User: The target is the MTTase N-terminal domain of tRNA-2-methylthio-N(6)-dimethylallyladenosine synthase from Ehrlichia chaffeensis.

Target sequence: QGLYIKSYGCQMNVYDSLIMENIIKPLGFTVVNEPSEANIVILNTCHIREKASEKLYSELGKMRKIQETKDLTIVVAGCVAQAEGEQIFARAPFVDIVVGPQSIHTLPELIIKARR

Starting minibinder: GAFADDDDGVRFREFEDGKYYANPPSNNLEAVRAHFRLILQVLKNLARQKGADRDPYVRDFIRELEENADSDDVEFHREYKERIYDVMDRIRQ

Predicted complex (target, then binder):
Amino acid sequence: QGLYIKSYGCQMNVYDSLIMENIIKPLGFTVVNEPSEANIVILNTCHIREKASEKLYSELGKMRKIQETKDLTIVVAGCVAQAEGEQIFARAPFVDIVVGPQSIHTLPELIIKARR
Amino acid sequence: GAFADDDDGVRFREFEDGKYYANPPSNNLEAVRAHFRLILQVLKNLARQKGADRDPYVRDFIRELEENADSDDVEFHREYKERIYDVMDRIRQ
């Protein structure tokens, strides 16, 4: 099964994405380079501040289209996830997991729970 | 929110059926420590994979982090995250 992580913004988001790869791959996922090949998509977003949420919801719209045709778990991570919080679920009710930067260690458990 | 101050120790919650939310306050010591331990473990694994654990600089840096992993100082954990990532980047090159 495929794991796709799209990182936006700063260098620290890139390293958080590497961390997420390392802890999710042991669950049996392979990193893929296209979201259409994935069963888990993580949008790992950080600013440009006033535009960060617009970019997030634009990308989520693309992921929703894929989710309509295949099994896809959608995760929002990064400092935009931290800032927007629960509101992400209200605006994008198809999102399965919202995880702040300080909580990425919980992702393996959350993925297992969300995918049951 | 789901992680109000009176929810000490809660790592995540189910927002609705099948939806999960993990976003504790940035000063939540347990979350910050857990995250710090995670990135330290990834650094150690990368260092071993690349043979960098034999470099005294990397070895001593990792030892310092391990000795302080249970620190009660939230800012210690945050401050070292950038340094850890800089070291990881250098090891990967």

Expert: All structures and outcomes here are computed predictions, not laboratory measurements.

User: In the first trial, are the binder mutations Y20→M and D89→E expected to increase affinity?

Expert: No change is expected, so the start remains the working design. On strand 2, M20 keeps tyrosine's backbone hydrogen bonds to target D96 and V98 and its packing against L110, K113 and A114. On helix 3, E89 still hydrogen-bonds to target Y15. Both seem adequate substitutes.

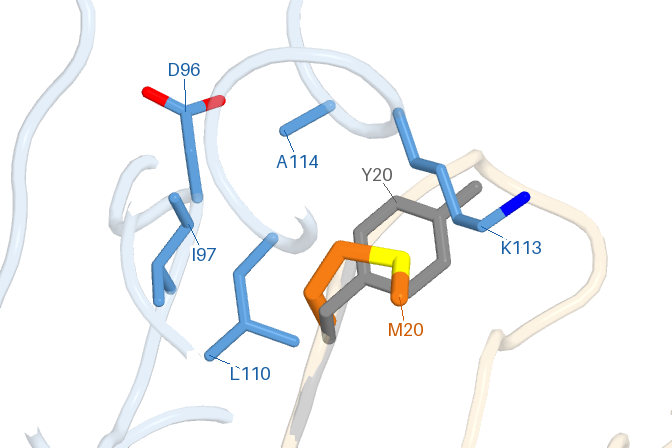
Y20→M beside target D96, L110, K113 and A114, with the old side chain gray, the new one orange and target residues blue. These views use one predicted model apiece and draw its polar contacts as dashes; a bond that most other predictions lack is treated as absent in the text.

User: Is the variant with A22→H, H35→D, I39→W and D89→I predicted to bind worse than the working design?

Expert: Yes, far worse, and it is dropped. H22 and W39 add contacts, but D35 on helix 1 gives up packing against target Q102 and I104, and I89 cannot hydrogen-bond to target Y15. Those losses may outweigh the gains.

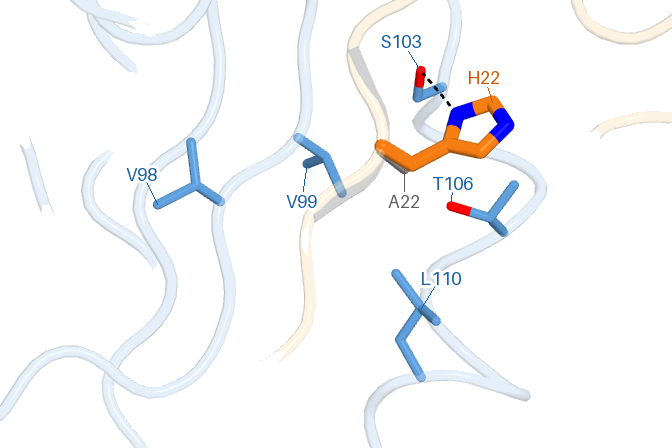
A22→H near target V98, S103 and T106.

User: Are R11→G, Y21→W, A22→R and V32→I expected to enhance or reduce affinity?

Expert: A large reduction is expected, with no reliable pose. Binder Y21 and A22 normally lie in the strand that pairs with the target, where larger side chains may not fit. Glycine also removes R11's salt bridge to target E109.

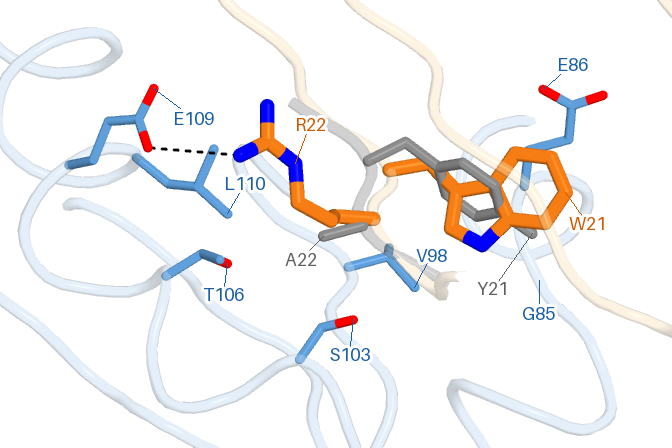
A22→R and Y21→W near target E86, V98 and S103.

User: Should R11→A with Y85→S increase affinity?

Expert: No, a decrease is predicted. Y85 on helix 3 packs against target M12, Y15 and I19 and hydrogen-bonds to D16, and serine is too short to do either. A11 also loses the salt bridge to target E109, so both may contribute.

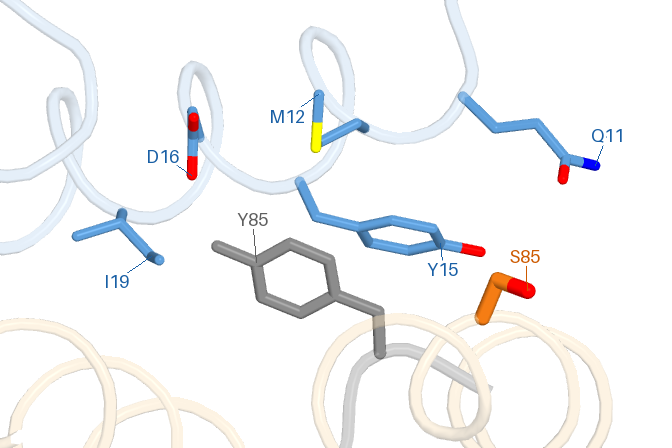
Y85→S facing target M12, Y15, D16 and I19.

User: Does V10→I, Y20→F, I39→L and N45→Q give a worse predicted binder?

Expert: No, a better one, which becomes the working design. F20 keeps tyrosine's contacts, suggesting the hydroxyl is dispensable. On helix 1, L39 still covers target I19, the longer Q45 reaches a hydrogen bond with target N22, and H35 gains one with target D16. I10 makes no lasting contact. The mutations' individual contributions are unresolved.

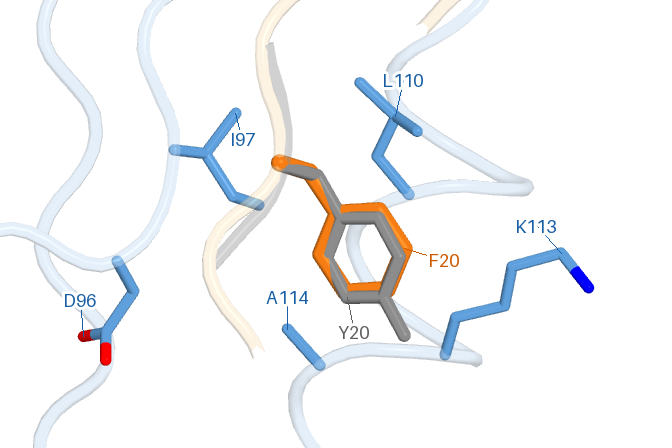
Y20→F against target L110, K113 and A114.

User: Which way are D8→R, F15→N and R92→V expected to move affinity?

Expert: Upward, and all are carried forward. N15 on strand 1 gives up packing against target E86 and F89, V92 only grazes target Y15, and R8 has no stable partner, which hardly explains the gain. It may be indirect: binder K19 now forms a salt bridge with target D96, and binder L46 packs against target Y15.

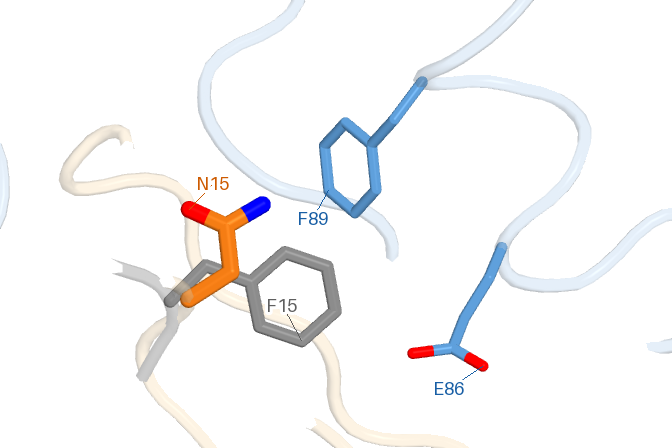
F15→N near target E86 and F89.

User: Are F3→Y, Y21→R and K81→I expected to raise affinity?

Expert: No, a large decrease is expected, and no credible pose emerges. Binder F3 and K81 had little contact to lose, whereas Y21's ring lay against target G85, E86, F89 and V98. That makes R21 a suspect, though it is not tested alone.

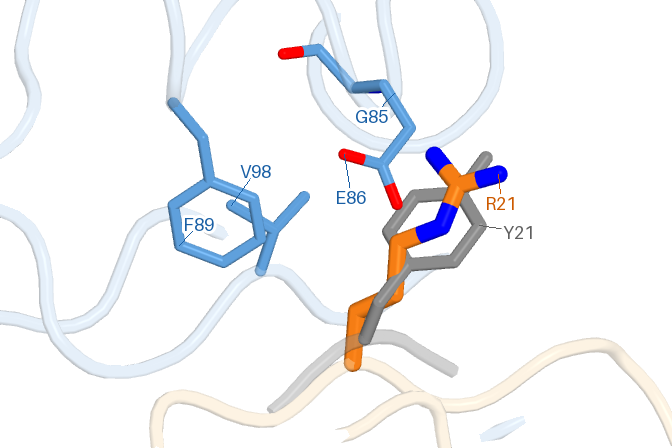
Y21→R near target G85, E86, F89 and V98.

User: Is the D6→P, Y21→R, S26→A variant predicted to be worse?

Expert: Yes, it is worse, though this time it has a pose. R21 forms a salt bridge with target E86 but loses packing against V98, and binder K19 loses its bridge to target D96. The loop mutations make no lasting contacts. Charge pairing seems a poor exchange for the ring.

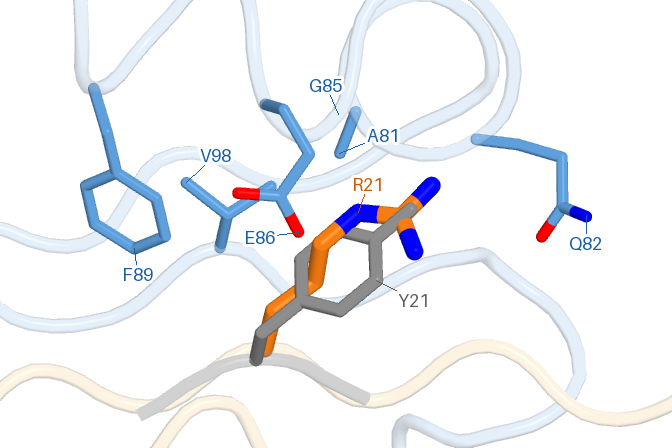
Y21→R beside target E86, F89 and V98.

User: Would F3→M, K19→R and M88→Q be enhancing or reducing?

Expert: They are expected to be strongly reducing, with no dependable pose. Binder K19 lay against target F89 and paired with D96, while M88 on helix 3 packed against target Y15. Arginine keeps the charge but changes shape, and glutamine is more polar than methionine. Either could matter.

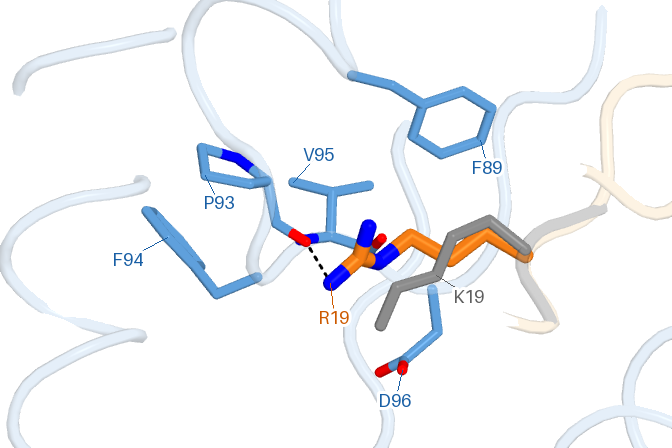
K19→R near target F89 and D96.

User: Is an increase in affinity expected from F12→L, P25→V and Y85→L?

Expert: No, a large decrease is expected. The binder's loop residue F12 spans target E109, L110 and K113, while leucine reaches only L110. L85 still packs against target M12 and Y15 but has no hydroxyl for D16. V25 stays off the target. Hydrophobicity alone seems insufficient to replace these aromatics.

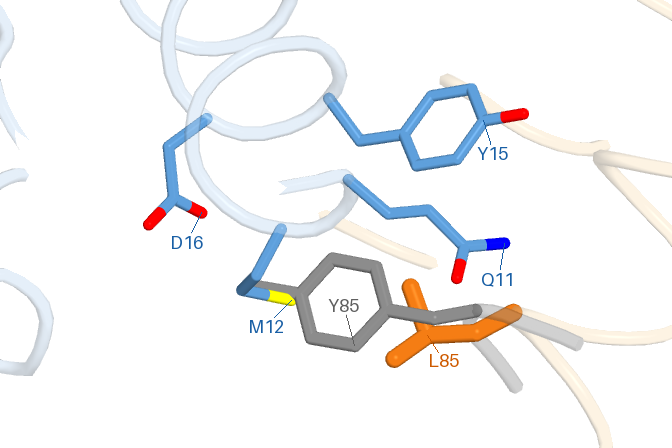
Y85→L facing target M12, Y15 and D16.

User: Does the model make the K81→F, Y85→W variant a worse binder?

Expert: Yes, much worse. F81, like the lysine, only brushes target Q102. W85 keeps the packing against target M12 and Y15 but loses the hydrogen bond to D16. Serine and leucine lost it too, suggesting that tyrosine's hydroxyl matters here.

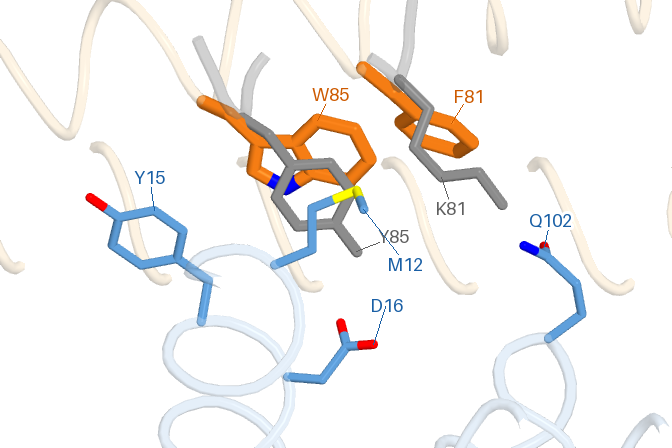
Y85→W and K81→F near target M12, Y15, D16 and Q102.

User: Are F20→L, A22→F, S26→N and L39→Y expected to help or hurt affinity?

Expert: They are expected to hurt it greatly. The pose shifts, and binder positions 20 and 22 lose their backbone pairing with target D96, V98 and G100. A new hydrogen bond from Y39 to target D16 does not compensate. Every larger residue at 22 has accompanied a large decline, so crowding is plausible.

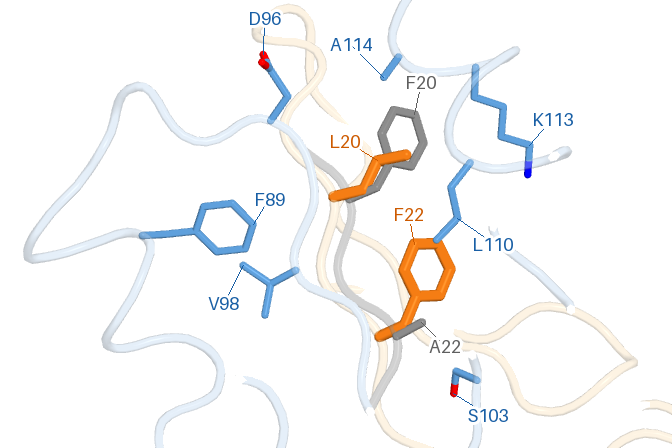
F20→L and A22→F near target D96, V98, S103 and L110.

User: Are F3→Y and F12→S expected to strengthen binding?

Expert: No, weaker binding is predicted. Position 3 has no stable contact either way, but little S12 abandons the packing across target E109, L110 and K113, and binder R11 loses its salt bridge. The missing ring is the likelier cause.

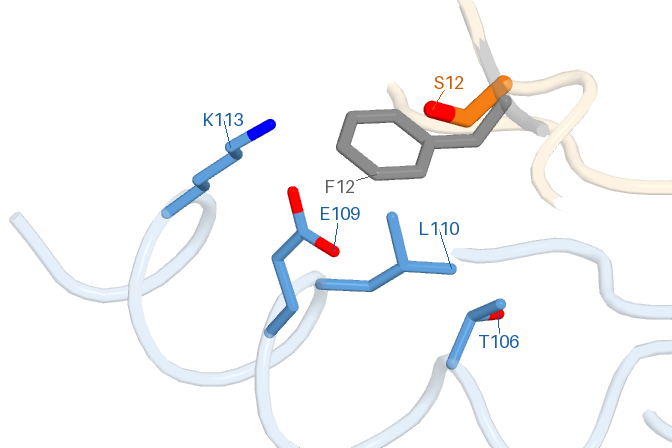
F12→S near target E109, L110 and K113.

User: Is the variant with D5→E, A31→G, L39→Y and K81→P predicted to bind worse?

Expert: Yes, far worse. G31 loses alanine's packing against target Q102. Y39 again hydrogen-bonds to target D16, while binder H35 loses its own bond there. Glycine in helix 1 and proline in helix 3 may also destabilize those helices.

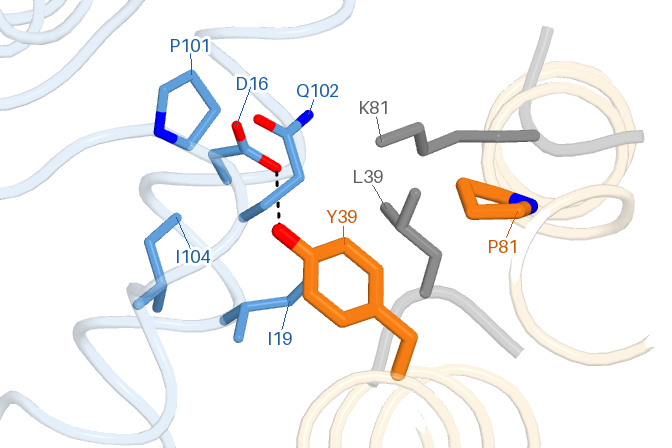
L39→Y and K81→P near target D16, I19 and Q102.

User: Are F20→H, V32→Q, L38→V and Y85→W expected to be enhancing or reducing?

Expert: Strongly reducing, by the prediction. H20 keeps its contacts but puts a polar ring against target L110 and A114. On helix 1, Q32 hydrogen-bonds to target Q102, but the shorter V38 no longer reaches I19. W85 loses target M12 and D16. Poorer nonpolar packing probably contributes.

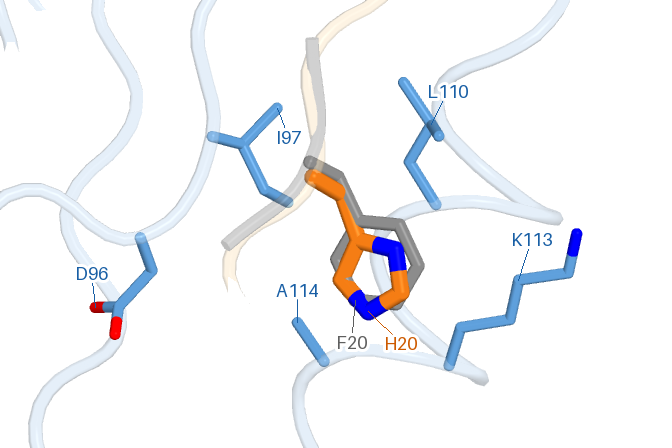
F20→H beside target L110, K113 and A114.

User: Should F3→Y with Y57→A increase affinity?

Expert: Yes, an increase is expected, and this becomes the working design. Neither the loop at 3 nor helix 2 at 57 has a lasting target contact before or after, so the contacts leave the gain unexplained.

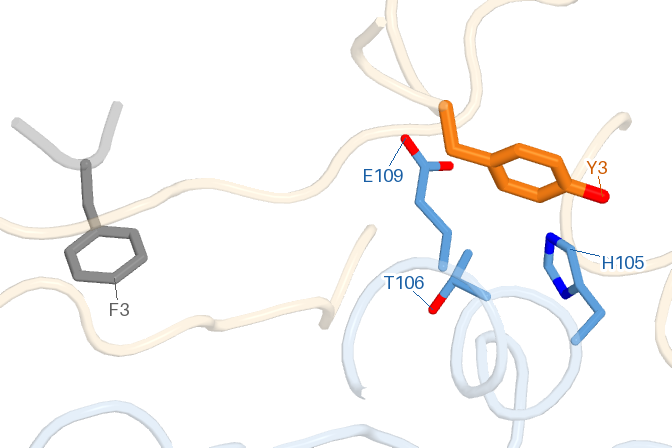
F3→Y with target H105, T106 and E109, the old binder laid onto the new pose.

User: Is the F12→Y, R13→E, H35→R variant a worse binder in the prediction?

Expert: Yes, it is worse. Y12 adds a hydrogen bond to target E109, and R35 forms a salt bridge with target D16 while leaving I104. On strand 1, however, E13 replaces a salt bridge to target E86 with a like charge, a plausible source of repulsion.

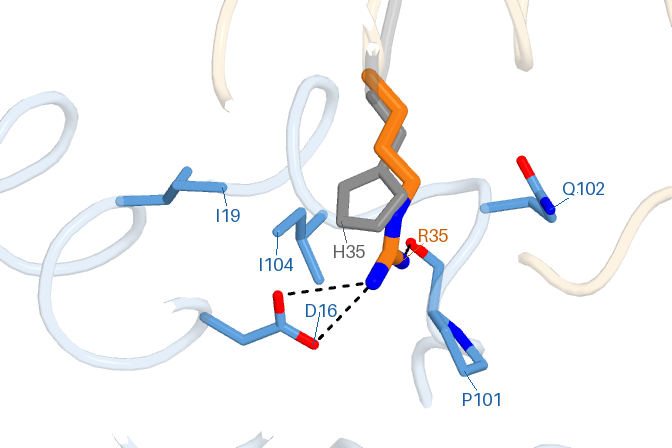
H35→R near target D16, P101 and I104.

User: Are A2→V, K19→Q, A31→F and D89→S expected to enhance or reduce affinity?

Expert: A large reduction is expected. Neutral Q19 trades the salt bridge to target D96 for hydrogen bonds to the backbone of P93 and V95. S89 keeps its bonds to target Y15, and V2 stays clear. F31 spreads over target Q102, S103, H105 and T106, but binder Y21 loses target F89, so the added bulk may disturb the fit.

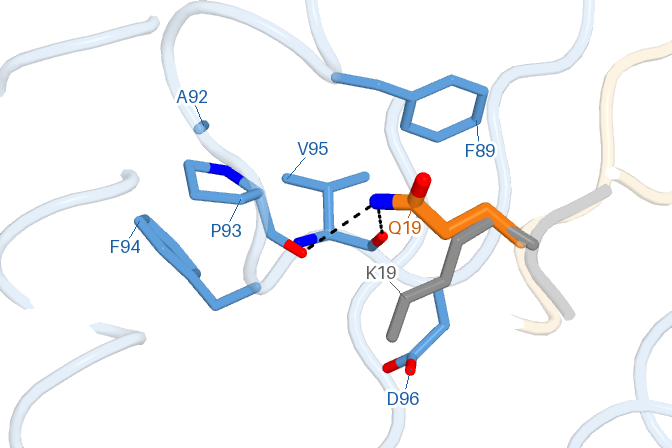
K19→Q near target F89, P93, V95 and D96.

User: Are F12→Y, R13→E and R59→E expected to increase affinity?

Expert: No, a decrease is expected. E59 on helix 2 has no stable target contact. Y12 again bonds to target E109, and E13 again faces target E86. Recurrence without H35→R points to this pair, most plausibly the charge reversal, though the two are never separated.

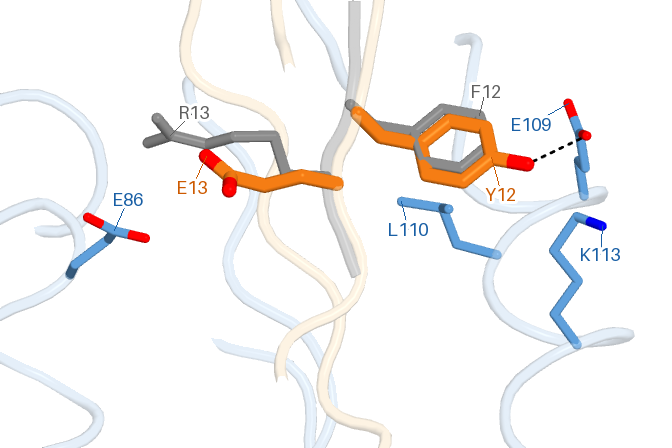
F12→Y and R13→E near target E86, E109, L110 and K113.

User: Which design is best overall, and what does this target want?

Expert: The best carries F3→Y, D8→R, V10→I, F15→N, Y20→F, I39→L, N45→Q, Y57→A and R92→V. It is predicted to bind far better than the start, with a confidently modelled interface.

Final sequence: GAYADDDRGIRFRENEDGKFYANPPSNNLEAVRAHFRLLLQVLKQLARQKGADRDPAVRDFIRELEENADSDDVEFHREYKERIYDVMDRIVQ

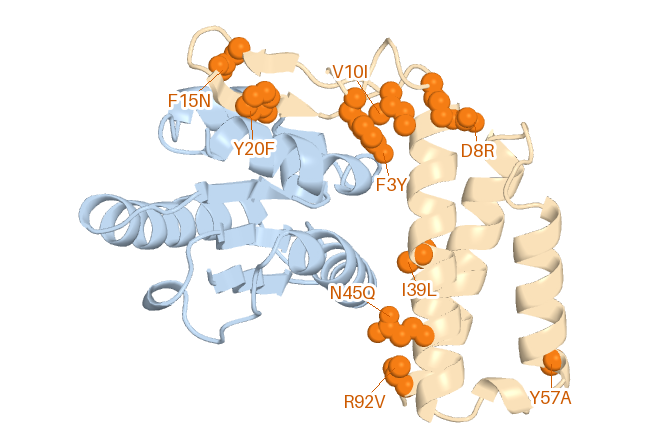
The final complex, with the target pale blue, the binder pale orange and side chains that differ from the start as orange spheres.

The predictions favor a binder strand that pairs with the backbone of target D96, V98 and G100. It works best with a large, mostly nonpolar residue at binder position 20, tyrosine at 21 against target F89 and V98, and a small alanine at 22. Binder F12 joins F20 in covering target L110 and K113, while positive R13 and K19 meet target E86 and D96.

On the binder's helices, they favor aliphatic L38, L39 and V42 around target I19, polar H35 and Q45 for target D16 and N22, and L46 and M88 against target Y15. Binder Y85 supplies both a ring for target M12 and Y15 and a hydroxyl for D16.

Since mutations always come in groups, the cautions are inferences. The predictions argue against bulk at binder position 22, a smaller side chain at 12, an acid at 13, glycine or proline in the contacting helices, and replacing Y21 or Y85, even when the variant gains new contacts.